The target is a DUF2087 domain-containing protein from Schistocephalus solidus.

Target sequence: MPWVARAALKSRRQHAGKSVVDFQRHLRVLAWQAYPNESLTELEVRILEKFVDGISRPEIRRQFLRDFPSSRKVALDIARREEAIYTACPLVQVSFPSSFGCH

Starting nanobody, numbered sequentially along the chain: DVQLQASGGGSVQAGGSLRLSCVASQNIDLFEIMGWYRQVPGSQRERVALIHDGKTNYAGSVEGRFTISRDNAKNSIYLQMNNLKPEDSAVYYCRALDDGDYWGQGTQVTVSS

The two are predicted to dock like this:
């Protein structure tokens, strides 16, 4: 079972149509199954790193790589905010300044 | 296409030092983000150090011991690894990002107690 969960975790990416909340929830389940003997602190690091690497939107991933989140929860909060912006206003994805630019 | 060549791995005793190098086939000024990752067999690849516009970030397990640097004249980035521990043993990969996402060949680091 851990071997199967490790393989699944290694390949896991955010699929089209899945929210960042659902994606991170699945990563937490897989990480716990893949590494049952690791501490909660070690698992939180694995989940955070895989969340950053597997997130579907490249602009959110680059934001994380520029300024790496301090925790899994901080990363989720940032990703949720960015997802809501892109879902509600597709034109935000065009290279606008950090100010509002939704048309 | 972009090619990244990592080197400088080897075997050292705990407490020792190594310096990894990554040479790019293109001018590294073109890459927004560059850095180092490592992988132990059976585990996912993990971030070690990234550099973006002169700013650096490190995994907590290596902070204070490892230093990433960039030398545009040599078209290279480096990872100075000091006070090495057995848990630092891994294959180390360099990464570069612009519009694309590029990975180098790994270089093995082995730290014996």
């Amino acid at each position: 079972m851990p071997w199967v969960a490790r393989a699944a975790l290694k390949s896991r990416r955010q699929h089209a149509g899945k929210s960042v909340v659902d994606f991170q929830r699945h990563l937490r389940v897989l990480a716990w199954q893949a590494y049952p003997n690791e501490s909660l602190t070690e698992l939180e690091v694995r989940i955070l790193e895989k969340f950053v690497d597997g997130i579907s939107r490249p602009e959110i991933r680059r934001q994380f790589l520029r300024d790496f989140p301090s925790s899994r929860k901080v990363a989720l909060d940032i990703a949720r905010r960015e997802e809501a912006i892109y879902t509600a206003c597709p034109l935000v994805q065009v290279s606008f300044p950090s100010s509002f630019g939704c048309h | 296409d972009v090619q990244l060549q990592a080197s400088g791995g080897g075997s050292v005793q705990a407490g020792g030092s190594l310096r990894l190098s990554c040479v790019a086939s293109q001018n590294i000024d073109l890459f927004e983000i560059m850095g180092w990752y490592r992988q132990v067999p059976g585990s996912q690849r993990e971030r070690v150090a990234l550099i973006h516009d002169g700013k650096t970030n490190y995994a907590g397990s290596v902070e204070g011991r490892f230093t990433i640097s960039r030398d545009n004249a040599k078209n290279s980035i480096y990872l100075q690894m000091n006070n090495l521990k057995p848990e630092d043993s891994a294959v180390y990969y360099c990464r570069a990002l612009d519009d694309g996402d590029y990975w180098g060949q790994g270089t093995q680091v082995t730290v014996s107690s």

All structures here are computed, and every verdict on binding rests on a prediction rather than a measurement.

## Variant 1: D99E

D99E, in the binder's CDR3, is predicted to be neutral. Aspartate and the longer glutamate both only graze target R62, which may explain why the extra methylene matters little. The starting design remains the parent.

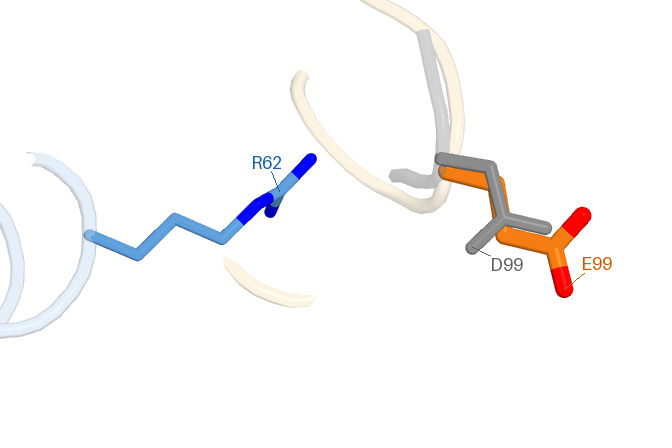
D99E beside target R62, with the old side chain in gray, the new one in orange and target residues in blue. Each close-up shows one of several predicted models, with close polar atoms joined by dashes; the text goes by what most predictions agree on, which may be fewer bonds.

## Variant 2: I33Y

I33Y, in CDR1, scores far below the parent. Isoleucine rests against target L65, a good hydrophobic match, whereas the tyrosine variant cannot be placed reliably on the target. The site probably lacks room for a large ring with a polar tip.

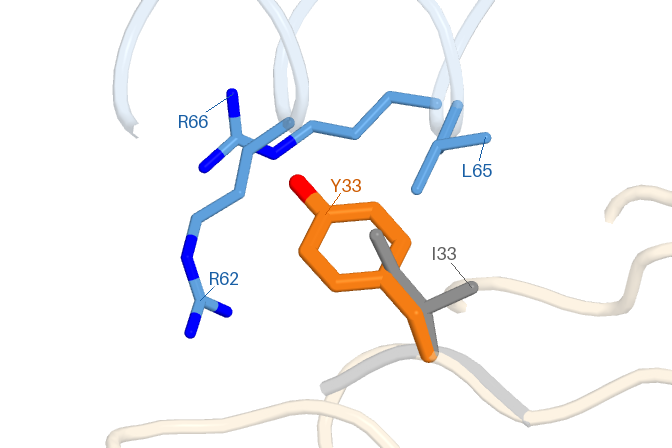
I33Y overlaid on the parent's pose, with target R62, L65 and R66.

## Variant 3: H52L

H52L, in CDR2, is predicted to be strongly deleterious. Histidine lies against target R66, and with leucine the binding geometry becomes uncertain. A flat, polar ring may suit the arginine better than a branched hydrocarbon does.

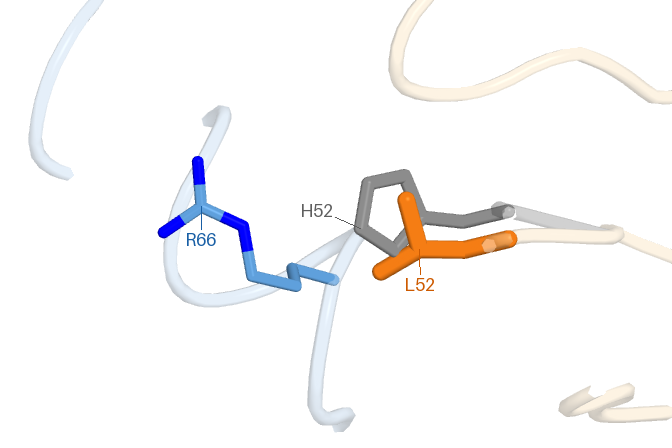
H52L with target R66.

## Variant 4: L50M

L50M, also in CDR2, gives a much poorer predicted binder. Leucine contacts target L65, but no dependable arrangement emerges with methionine. Both are hydrophobic, so the preference likely reflects shape: methionine is longer, unbranched and more flexible.

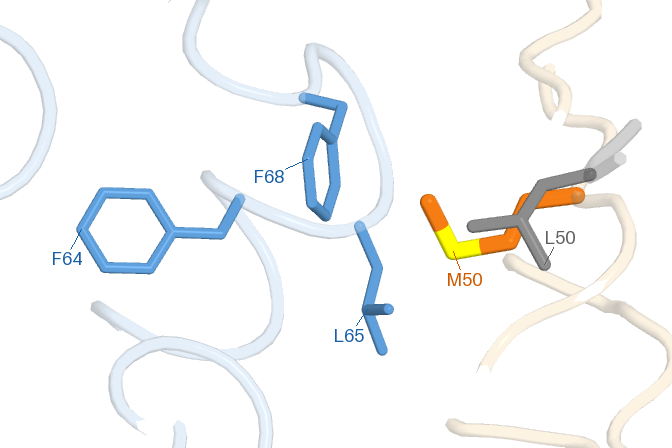
L50M among target F64, L65 and F68.

## Variant 5: D98V/D99E/G100R

The CDR3 variant D98V/D99E/G100R scores far below the parent. Its placement is unresolved, whereas the parent's D98 backbone hydrogen-bonds to target R62, with D99 and G100 brushing the same residue. Removing an acid and adding an arginine here could be electrostatically unfavorable. D99E alone is neutral, but the individual effects in this combination are unknown.

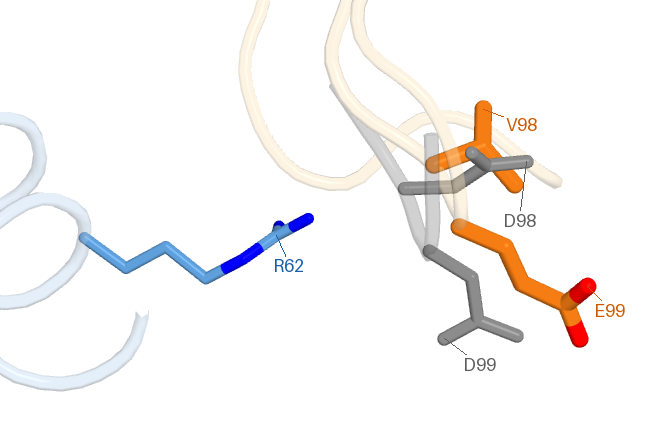
D98V and D99E overlaid on the parent's pose, with target R62.

## Variant 6: D98P

D98P is predicted to be beneficial and becomes the parent. The hydrogen bond from position 98 to target R62 uses the backbone, so it survives the loss of the acid, and the binder's G100 backbone now bonds to R62 too. Proline restricts backbone rotation and may hold CDR3 in a shape that suits this arginine.

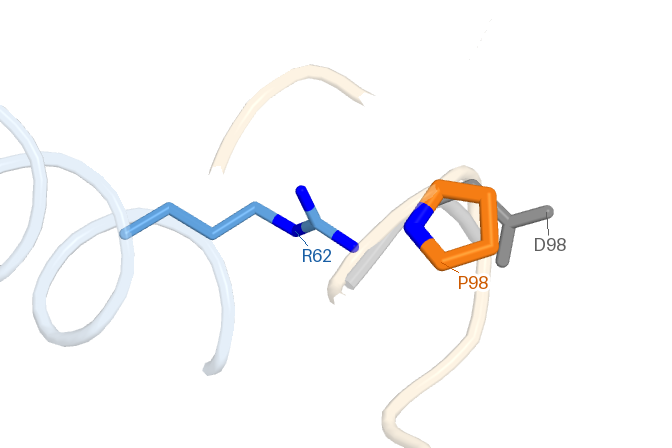
D98P beside target R62.

## Variant 7: E32D

E32D, in CDR1, scores above the D98P parent and is carried forward. Both acids form salt bridges with target R62 and R66 and lie against R66, so the contacts do not explain the gain. The shorter aspartate may offer the same charge with less flexibility to lose on binding.

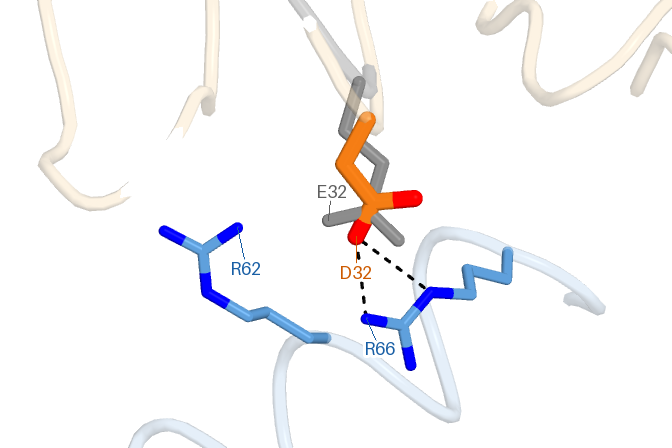
E32D with target R62 and R66.

## Variant 8: N57D/R95K/D99S

N57D/R95K/D99S is a far poorer predicted binder than the parent, now E32D/D98P. In that parent, CDR2 residue N57 hydrogen-bonds to the backbone of target L65 and contacts target F68. The binder's R95 sits near the like-charged target R61, and its D99 backbone bonds to target R62.

The variant has no well-defined position on the target. Aspartate lacks asparagine's side-chain hydrogen-bond donor, and lysine preserves the potential repulsion, but no single substitution can be blamed.

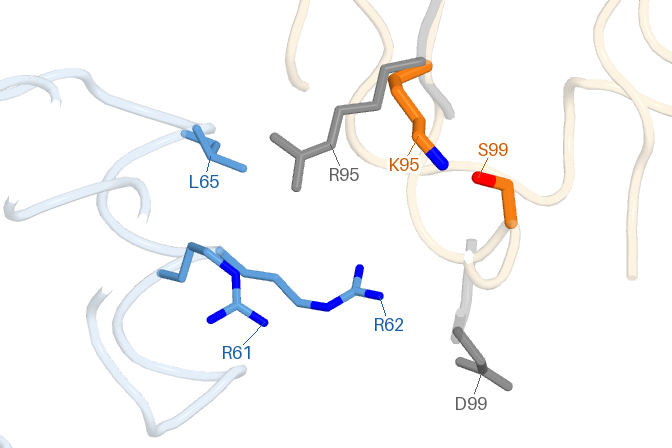
R95K and D99S overlaid on the parent's pose, with target R61, R62 and L65.

## Variant 9: D32Y/I33A/P98D

D32Y/I33A/P98D is predicted to be highly deleterious, and its docking is uncertain. It removes the acid that pairs with target R62 and R66, truncates an isoleucine now nestled against target R62, L65 and R66, and reverses the proline substitution. Any of these could contribute.

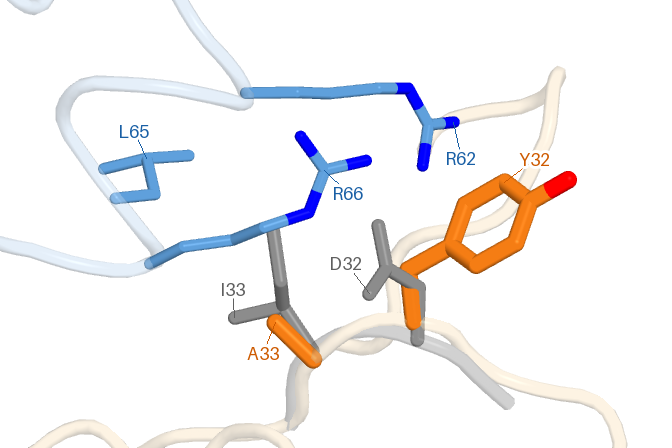
D32Y and I33A overlaid on the parent's pose, with target R62, L65 and R66.

## Variant 10: R95F/D99E/G100S

R95F/D99E/G100S gives a better predicted binder and becomes the parent. Phenylalanine removes a positive charge near target R61 and makes a hydrophobic contact with target L65, while the binder's D101 gains a salt bridge to R61.

There are losses too. The binder's L97 leaves L65, and positions 99 and 100 give up their backbone bonds to target R62: E99 only skims it, and S100 has no consistent partner. Relief of charge repulsion plausibly outweighs these costs, although R95F is not tested alone.

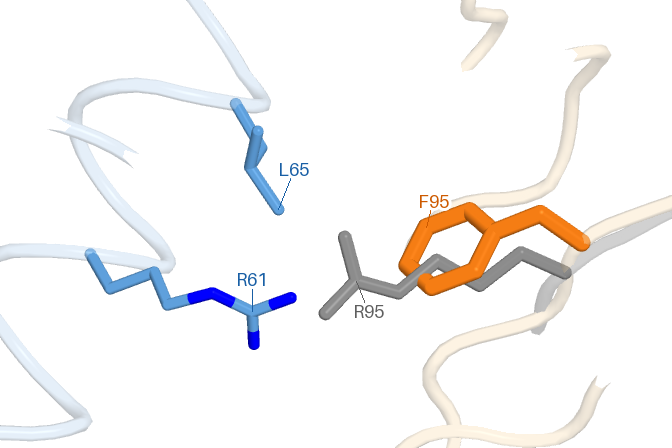
R95F with target R61 and L65.

## Variant 11: D101E

D101E, in CDR3, scores far below this new parent. Aspartate pairs with target R61, yet the glutamate variant yields no trustworthy complex despite keeping the charge. The salt bridge seems to depend on side-chain length as well.

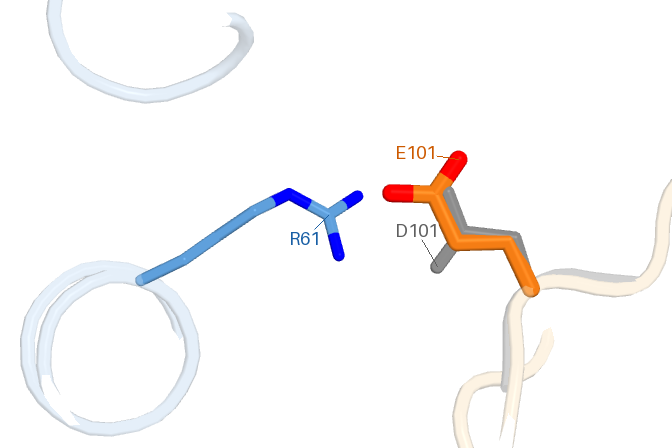
D101E overlaid on the parent's pose, with target R61.

## Variant 12: D32G/P98V/D101R

D32G/P98V/D101R is predicted to be severely deleterious, leaving the binder's orientation unclear. Glycine cannot maintain the salt bridges to target R62 and R66, valine replaces the proline whose backbone bonds to R62, and arginine puts a like charge where aspartate paired with target R61. Poorer charge complementarity is a likely cause, though the effects cannot be separated.

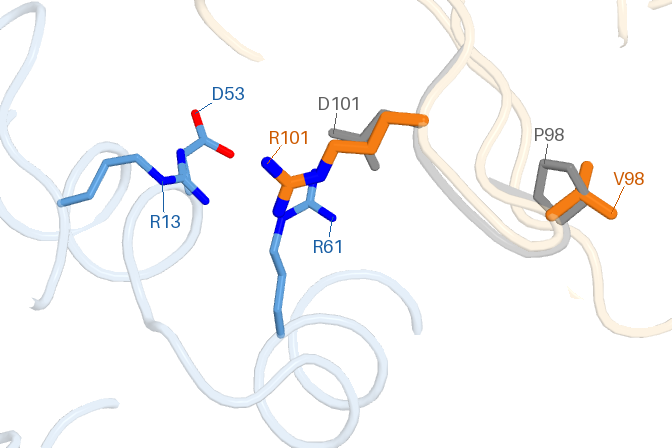
P98V and D101R overlaid on the parent's pose, with target R13, D53 and R61.

## Variant 13: D32E

The reversion D32E makes a much poorer predicted binder. Glutamate keeps the salt bridges to target R62 and R66, but the binder's I33 loses contact with R62, as does the hydrogen bond from its L97 backbone. The longer acid may shift R62 away from these partners. Aspartate is thus favored over glutamate in both backgrounds examined.

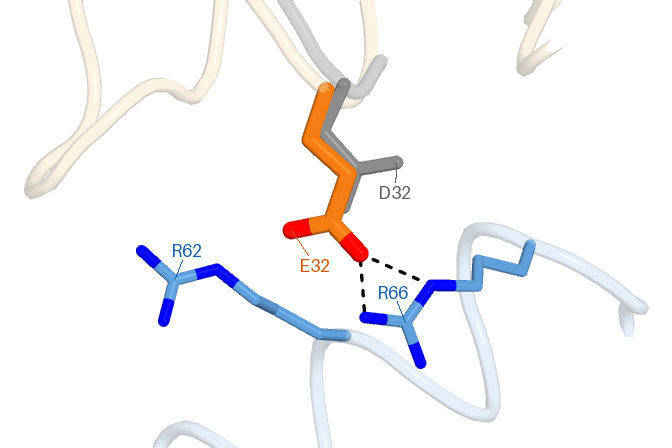
D32E with target R62 and R66.

## Variant 14: I33D

I33D scores far below the parent. Isoleucine fits against target R62, L65 and R66, while the aspartate variant has no reliable binding mode. Nearby arginines might seem to invite an acid, but their stems are nonpolar, like the leucine. Together with I33Y, this suggests a need for a medium-sized hydrophobic side chain.

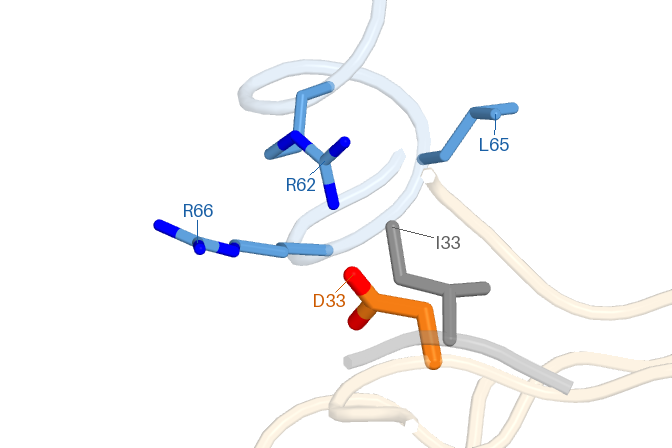
I33D overlaid on the parent's pose, with target R62, L65 and R66.

## Variant 15: F95W

F95W is predicted to be strongly deleterious. Tryptophan touches target L65 just as phenylalanine does, so the contacts leave the drop unexplained. The larger indole may fit the available space less well.

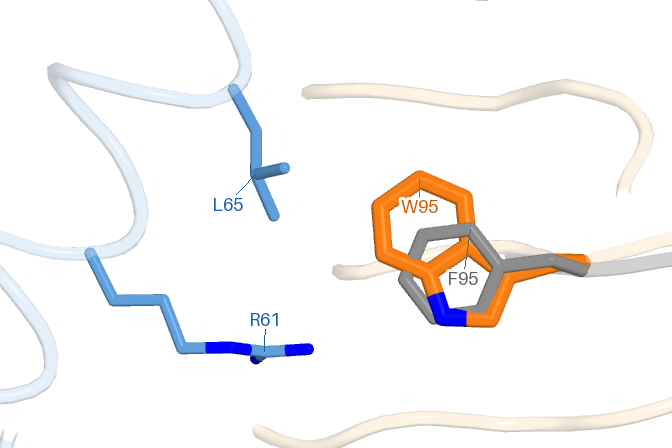
F95W with target R61 and L65.

## Variant 16: D101Y

D101Y gives a far poorer predicted binder, with no clearly defined complex. A bulky, neutral tyrosine cannot reproduce aspartate's salt bridge to target R61. Taken with D101E, this points to a requirement for a short acid.

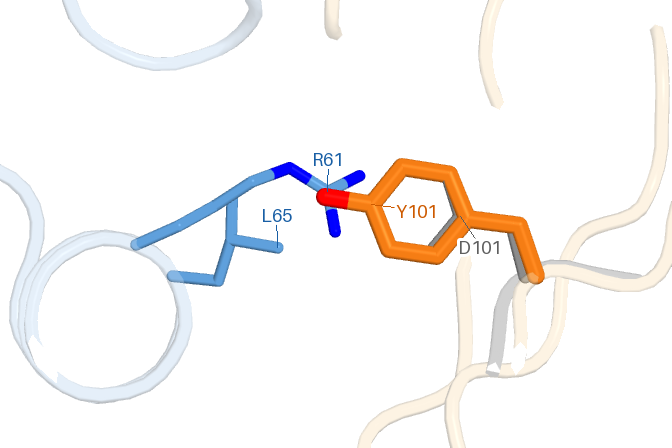
D101Y overlaid on the parent's pose, with target R61 and L65.

## The resulting design

The best design is variant 10, which carries E32D/R95F/D98P/D99E/G100S. It scores far above the starting nanobody, although its predicted interface is only moderately confident.

Final sequence: DVQLQASGGGSVQAGGSLRLSCVASQNIDLFDIMGWYRQVPGSQRERVALIHDGKTNYAGSVEGRFTISRDNAKNSIYLQMNNLKPEDSAVYYCFALPESDYWGQGTQVTVSS

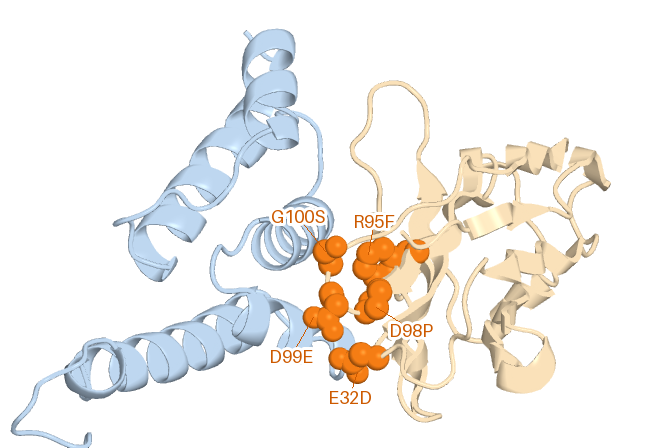
The final complex, with the target in pale blue, the binder in pale orange and side chains that differ from the start as orange spheres.

## What the target favors

The predictions favor a binder that complements the target's helical R61, R62 and R66 while covering the neighboring L65. Short acids suit the arginines: binder D32 pairs with R62 and R66, and binder D101 with R61. The CDR3 backbone at L97 and P98 also bonds to R62, with proline preferred to aspartate at 98.

Target L65 is best served by closely fitting hydrophobic residues, here binder I33, L50 and F95, while binder H52 is preferred to leucine against target R66. Binder N57 meets the target's L65 backbone and loop residue F68, and framework R47 contacts F68 and pairs with target E49. Neither binder position is tested in isolation.

The models argue against longer acids at binder positions 32 and 101, tyrosine at 33 or 101, an acid at 33, methionine at 50 and tryptophan at 95. Positive charge facing target R61 also appears unfavorable, though that evidence comes from combined substitutions. At this site, a suitable charge or hydrophobicity seems to help only when size and shape also match.